Mutating a minibinder against the Dis3 PINc domain

The target is the PINc domain of the exosome complex exonuclease Dis3 from Schizosaccharomyces pombe.

Target sequence: HYLIPDSNIFYHCIDALEHPNNFFDVIILQTVFSEISSKSIPLYNRMKRLCQEKTKRFTPFSNEFFVDTFVERLDDESANDRNDRAIRNAASWFASHLASLGIKIVLLTDDRENAR

Starting binder sequence: NNMDILEALKDRLREYGLLGRATSDDPFELFDFILNIDDMDEEDFEEVMERIRRNYPDLTEEQFEEIRDDLREFFN

In silico complex, binder last:
Amino acid sequence: HYLIPDSNIFYHCIDALEHPNNFFDVIILQTVFSEISSKSIPLYNRMKRLCQEKTKRFTPFSNEFFVDTFVERLDDESANDRNDRAIRNAASWFASHLASLGIKIVLLTDDRENAR
Amino acid sequence: NNMDILEALKDRLREYGLLGRATSDDPFELFDFILNIDDMDEEDFEEVMERIRRNYPDLTEEQFEEIRDDLREFFN
């Protein structure tokens, strides 16, 4: 499995991701990095350290620079809603492109917001 | 911070119609390099600009200099 955490997972659960025996094969999207860096430099620095850890496979992915995963903000869409859509779009892209390799994608999200 | 550099670059590439048009897998390499810059010094700046040139060879010289001007303010 490859895990794709949204921003709320980092806000609430980064200590679980940092545990040495938990959670390998994690993709951290550029959208998530950008959102966290604008709101919490300490948390952003912890995310960077996770990507530098050789024993974990935390991989940054530049979804905002990639034409197949980039999304434009829609009319009447908040920046936060655009970011959520960008994260879901990137997860869908990974799911469809890794299925042939037998790799499953799990979007980790916080259910505090009601279903949309 | 390092993500401000990436956002400024993204805005210019979008303006020029080059977003997502890197010549290789290098969008990940450029992102990873910029994400991990510590000192924001002149050496780092020149390396960022070299990687941008390499990844986006279709930039005109004017476009490249516009990016250089935008990004210089993030480096010492």

All structures and binding effects described here are computed predictions, not measurements.

1. In the starting binder, N1 grazes target S37 and I41, while L9 in helix 1 rests against target F65. Is the N1T/L9N variant predicted to be the better binder? No, it is predicted to be far worse, and no reliable bound arrangement emerges. Putting a polar amide where leucine meets an aromatic ring is a plausible cause, though N1T may contribute. The starting sequence remains the working design.

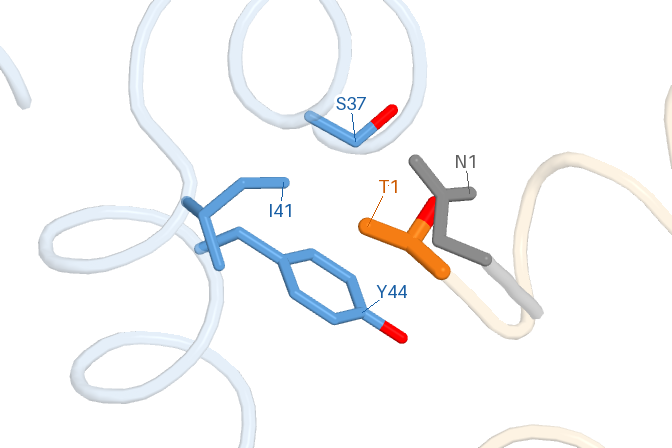
N1T near target S37, I41 and Y44, with the old side chain gray, the new one orange and target residues blue. These views use one predicted model apiece and draw its polar contacts as dashes; the discussion ignores those that don't recur across predictions.

2. N2F/L6F/P27A/D32Y alters helices 1 and 2. Binder N2 brushes target Y44 and K48, L6 lies against target F65, the P27 backbone hydrogen-bonds to target S62, and D32 skims target P60. Is the variant expected to bind less or more avidly than the working design? Slightly less avidly, so it is set aside. F6 keeps its partner, A27 meets target F61, S62 and F66, and Y32 leans on target P60. These added contacts do not explain the small decline.

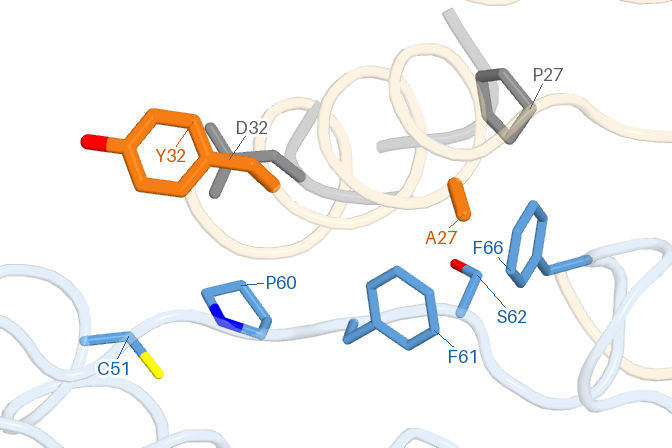
P27A and D32Y beside target P60, F61, S62 and F66.

3. Binder M3 in helix 1 sits among target F33, S34, S37 and Y44, and the P27 backbone bonds to target S62. Does M3I/P27N bind more tightly in the model? No, predicted binding is essentially unchanged, and neither mutation is kept. I3 retains most of methionine's neighbors, suggesting that another hydrophobic side chain can serve here. N27 only grazes target F65, but a new backbone bond between binder R21 and that residue may offset the losses.

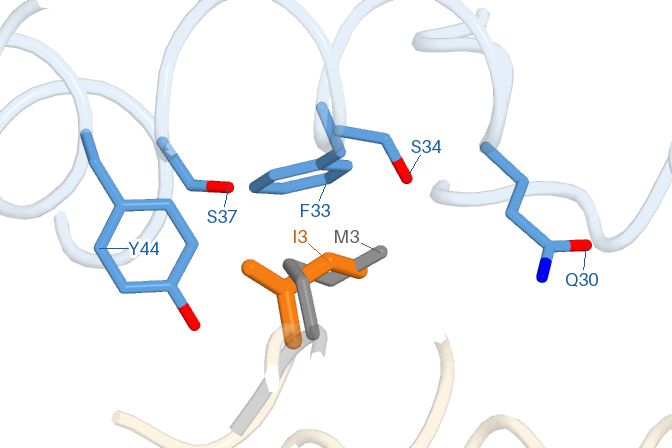
M3I among target F33, S34, S37 and Y44.

4. Neither binder A22, in the loop after helix 1, nor D26, in helix 2, has steady contact with the target. Is there any binding benefit from A22L/D26E? Yes, a predicted benefit, and both mutations enter the working design. L22 lies against target F65 and pairs its backbone with those of target F65 and V67, while binder L30 also reaches that ring. E26 makes no steady contact, so anchoring of the loop is the likelier explanation, although the mutations are not tested separately.

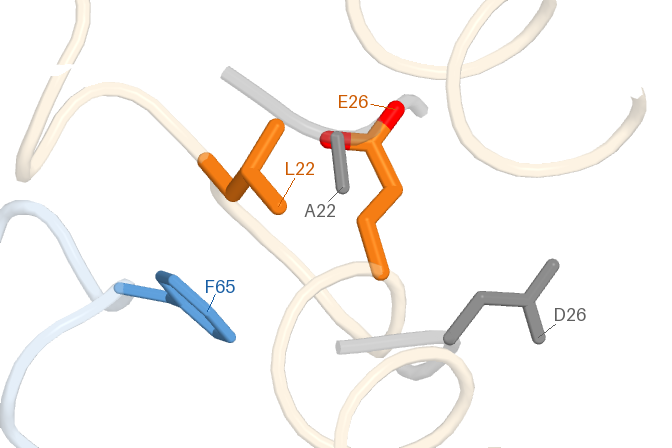
A22L and D26E shown with target F65.

5. S24P/F31Q/L35F falls within helix 2. Binder S24 brushes target F66; F31 nestles among target Q30, F33, P60, F61 and S62; and L35 meets target F33, Y44, K48 and P60. Do these mutations weaken the predicted interaction? Yes, greatly, and they are dropped. The binder can no longer be placed with confidence. Losing an aromatic anchor, crowding the leucine site and constraining the backbone with proline could each contribute.

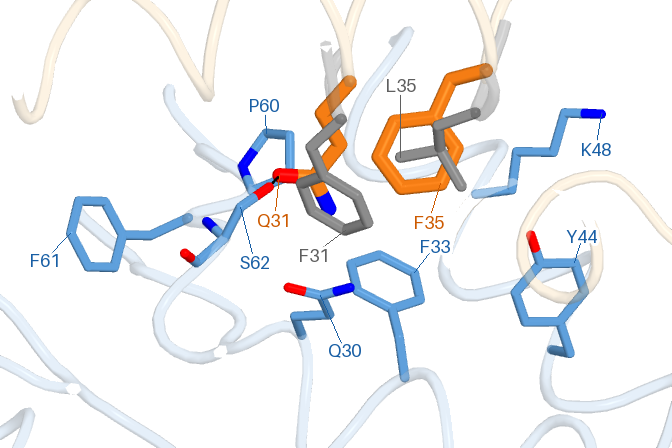
F31Q and L35F with target F33, Y44, K48, P60 and F61.

6. M3Q/A8V/L22G/T23S spans helix 1 and the loop. Binder M3 contacts target F33, S34, S37 and Y44, A8 has no steady partner, L22 grips target F65 and V67, and T23 touches target V67. Which way does predicted affinity shift? Sharply downward, so the working design stands. Q3 hydrogen-bonds to target S34 but leaves the aromatic rings, and V8, G22 and S23 have no steady contacts. Stripping hydrophobic side chains from two sites probably hurts, and glycine may also loosen the loop.

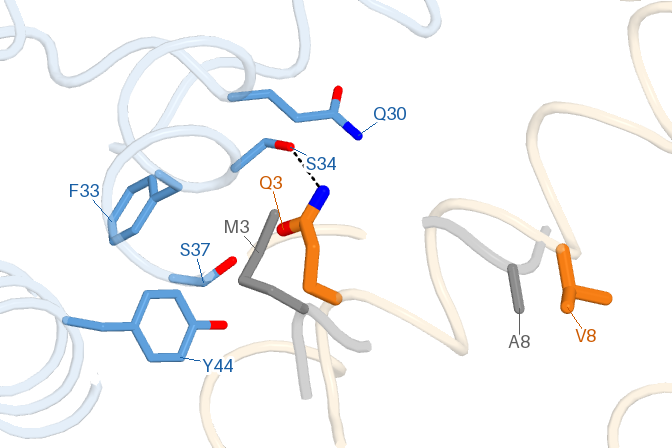
M3Q and A8V shown with target F33, S34, S37 and Y44.

7. Binder loop residue L19 covers target F65 and F70, while P27 touches target F65 and F66 and bonds through its backbone to target S62. Is L19E/P27A predicted to be the better binder? No, it is predicted to be worse and is not kept. The binder shifts, and A27 retains only target F66. E19 still meets both of leucine's partners but brings its negative charge near target E64, so repulsion may contribute in this arrangement.

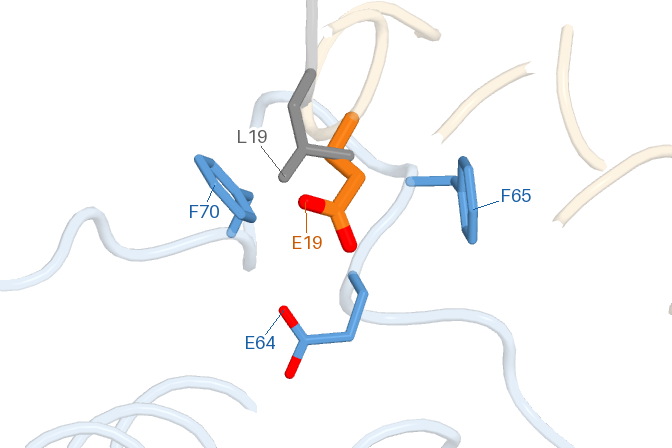
L19E beside target E64, F65 and F70.

8. L19E/S24A/P27A/I37M repeats that pair, again replacing binder residues that touch target F65. It also changes S24, which skims target F66, and loop residue I37, which has no steady partner. Should we expect less or more avid binding? More avid, by prediction, and all four mutations join the working design. A24 settles against target F66, A27 meets target F65 and F66, and E19 touches target F70 without the close approach to target E64, which now forms a salt bridge with binder K10. Comparison with round 7 points to S24A, I37M or both as the difference. M37 still has no steady contact, making alanine's fit the simpler explanation.

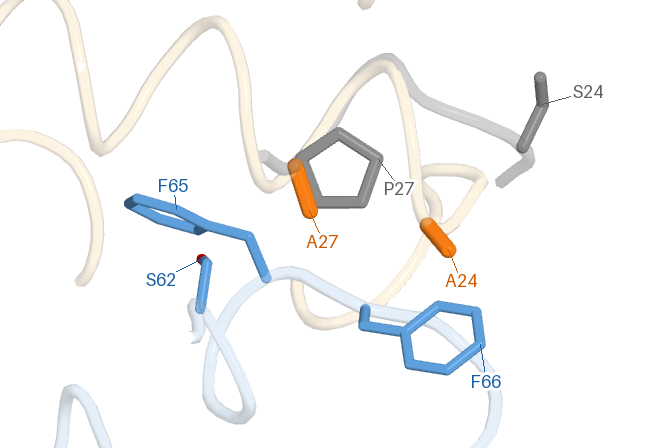
P27A and S24A near target S62, F65 and F66.

9. Binder L6 leans on target F65, the R21 and L22 backbones bond to that residue, L22 also bonds to target V67, and T23 grazes target F66. Is L6K/R21W/L22W/T23W modelled to bind more tightly than the working design? No; predicted binding is far weaker, and the variant is discarded. Its position on the target is uncertain. A charge beside the aromatic ring and three consecutive bulky tryptophans could both disrupt the fit.

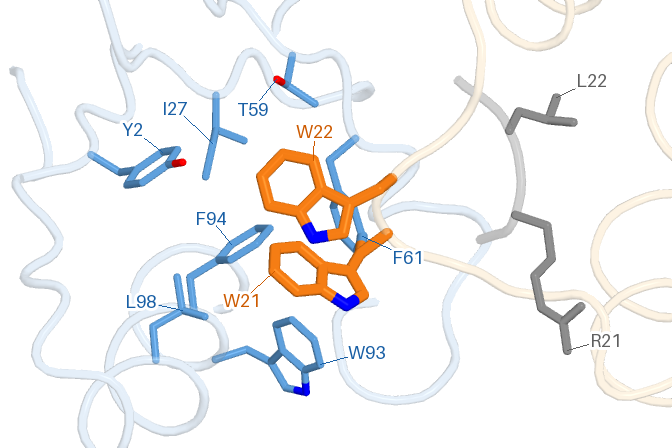
L22W and R21W near target F61, W93 and F94, with the old binder laid onto the new pose.

10. Binder N1 rests on target I41 and Y44, and A24 on target F66. Does N1Y/A24W bring any binding benefit? None; it is a predicted liability and is left behind. Y1 keeps the same partners, while W24 extends to target F61 and W93 as well as F66. The contacts do not explain the loss, a reminder that touching more of the target need not improve a design.

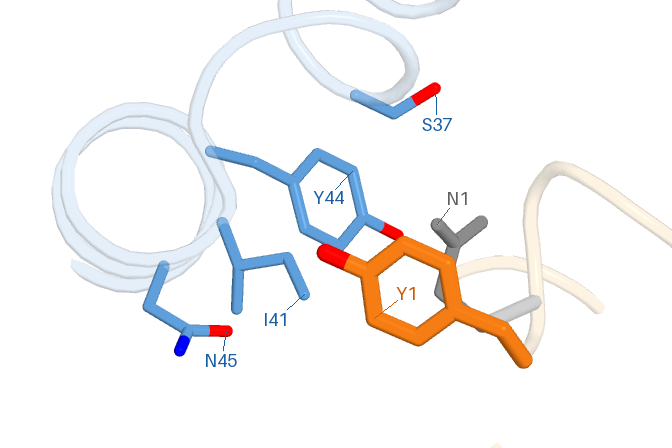
N1Y beside target S37, I41, Y44 and N45.

11. L18A/L22G/T23E/A24S changes the loop and the start of helix 2. Binder L18 has no steady partner, L22 holds target F65 and V67, and T23 brushes target F66, against which A24 sits. Does this weaken the modelled interaction? Yes, severely, so nothing carries forward. The binder shifts, and G22 keeps only its backbone bond to target V67. A18 and E23 offer little contact, while S24 hydrogen-bonds to target V67 and D68. As in round 6, losing leucine's hold on target F65 is a likely contributor.

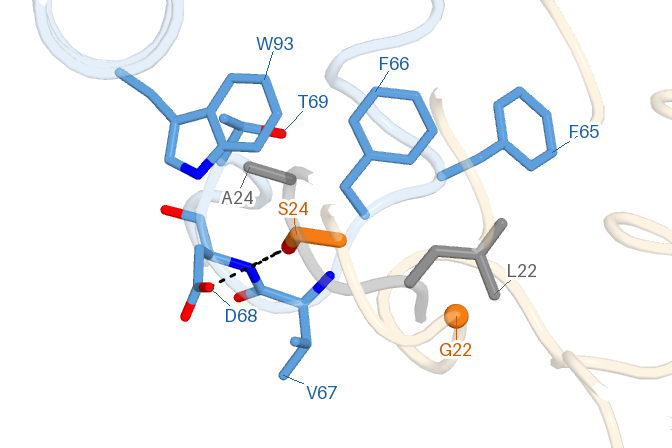
A24S and L22G near target F65, F66, V67 and D68, with the old binder laid onto the new pose.

12. Binder A24 lies against target F66, whereas binder D70 in helix 4 has no steady target contact. In which direction does A24P/D70E move affinity? Downward; affinity is predicted to drop, and the working design is unchanged. P24 still meets target F66, and E70 gains no partner, so the contacts offer no explanation. Proline's restricted backbone may suit this spot poorly, but D70E cannot be excluded.

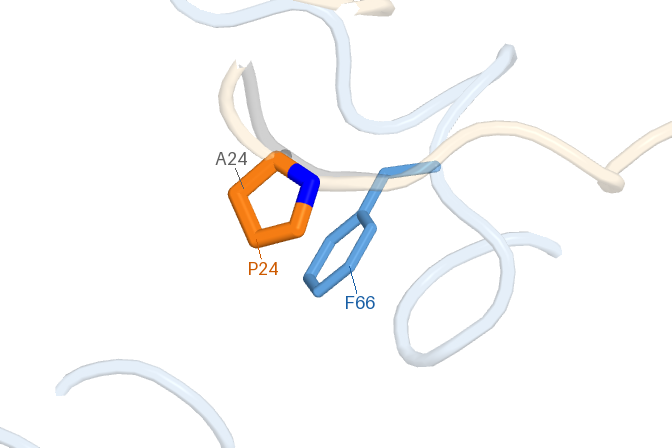
A24P next to target F66.

13. Binder R21 pairs its backbone with target F65, and F31 fills the site formed by target Q30, F33, P60, F61 and S62. Is R21W/F31S predicted to be the better binder? No, it is predicted to be much worse and is dropped. W21 preserves the backbone bond. S31 hydrogen-bonds to the backbone of target P60 and S62 but no longer reaches target Q30 or F33. These polar bonds seem a poor exchange for a buried ring, although tryptophan may carry its own cost.

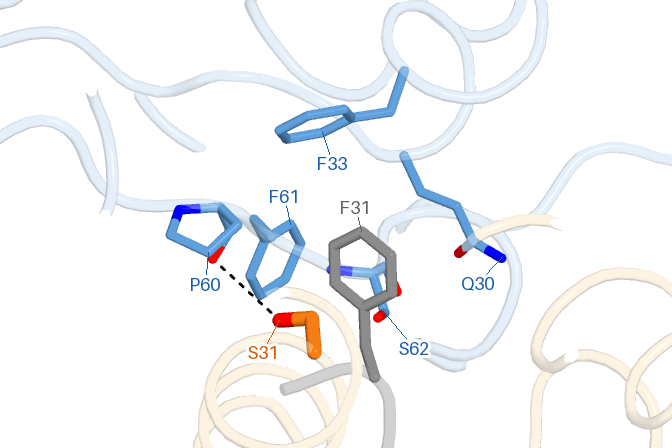
F31S among target Q30, F33, P60, F61 and S62.

14. In the binder loop, E19 touches target F70 and R21 bonds backbone to backbone with target F65. Is E19F/R21L expected to bind less or more avidly? Far less avidly, so both mutations are rejected. F19 spreads across target E64, F65 and F70, but L21 only skims target F65 and V67. Binder positions 21 and 22 both lose their backbone bonds to target F65, suggesting that loop alignment matters more than added hydrophobic contact.

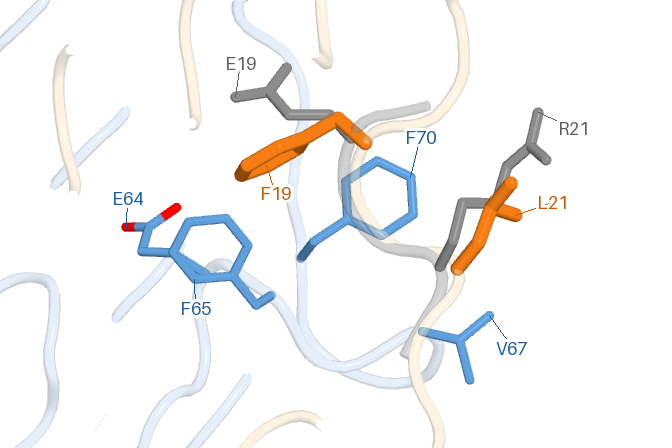
E19F and R21L with target E64, F65, V67 and F70.

15. Binder L22 holds target F65 and V67, F31 reaches from target Q30 and F33 to P60, F61 and S62, and D32 grazes target P60. Does L22F/F31S/D32W bind more tightly in the model? No; predicted binding is much weaker, and the working design stays. F22 preserves leucine's contacts and W32 lies on target T59 and P60, but S31 again loses target Q30 and F33. Together with round 13, this casts suspicion on F31S without isolating it.

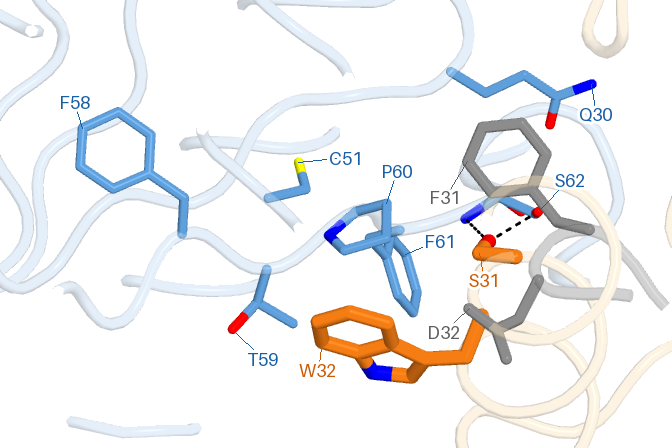
F31S and D32W near target Q30, T59, P60, F61 and S62.

16. Binder K10 in helix 1 touches target F65 and forms a salt bridge with target E64, close to the positive charge of target R82. Binder T23 brushes target F66, and A24 rests on it. Is there any binding benefit from K10R/T23S/A24N? Yes, a predicted benefit, and all three mutations are kept. The new residues have the same partners as the old, so the contacts leave the gain unexplained. Arginine's broad, flat charged group might fit the acid and its neighboring ring better, but no single mutation can be credited.

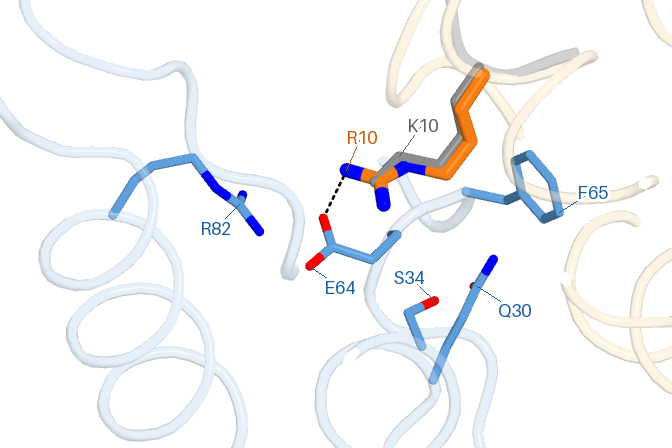
K10R beside target E64, F65 and R82.

The round 16 design is the best overall, with a confidently modelled interface and far better predicted binding than the start. Relative to the starting binder, it carries K10R/L19E/A22L/T23S/S24N/D26E/P27A/I37M.

Final binder sequence: NNMDILEALRDRLREYGLEGRLSNDEAFELFDFILNMDDMDEEDFEEVMERIRRNYPDLTEEQFEEIRDDLREFFN

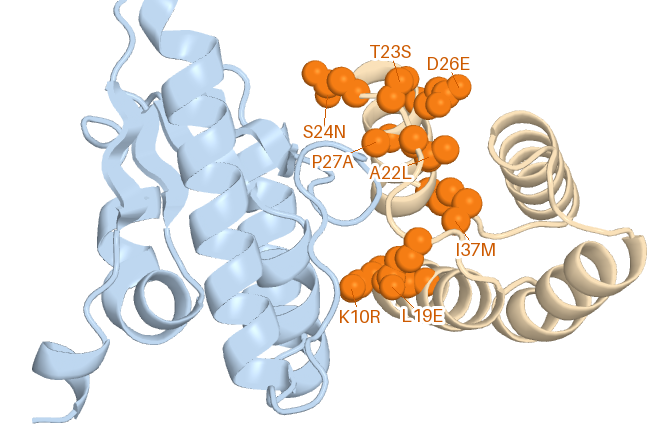
The whole final complex, with the target pale blue, the binder pale orange and side chains that differ from the start as orange spheres.

The predictions favor a binder that surrounds target F65 with hydrophobic side chains, here L6, L9, L13, L22, A27 and L30. They also favor a loop that pairs its backbone with the target, through binder position 21 to target F65 and position 22 to target F65 and V67. A second hydrophobic patch, around target F33, Y44 and P60, takes an aromatic ring at binder position 31, leucine at 35, and methionine or perhaps isoleucine at 3.

At the edges, the favored designs place a positive side chain at binder position 10 against target E64, and a compact alanine or asparagine at 24 against target F66. Glutamate at binder position 19 appears acceptable when it rests on target F70 and stays clear of target E64.

Because every round combines mutations, the cautions are inferences. The predictions argue against polar replacements at binder positions 3, 6, 9 and 31, glycine at 22, proline or tryptophan at 24, and loop changes that break the backbone pairing, even when they add contact elsewhere.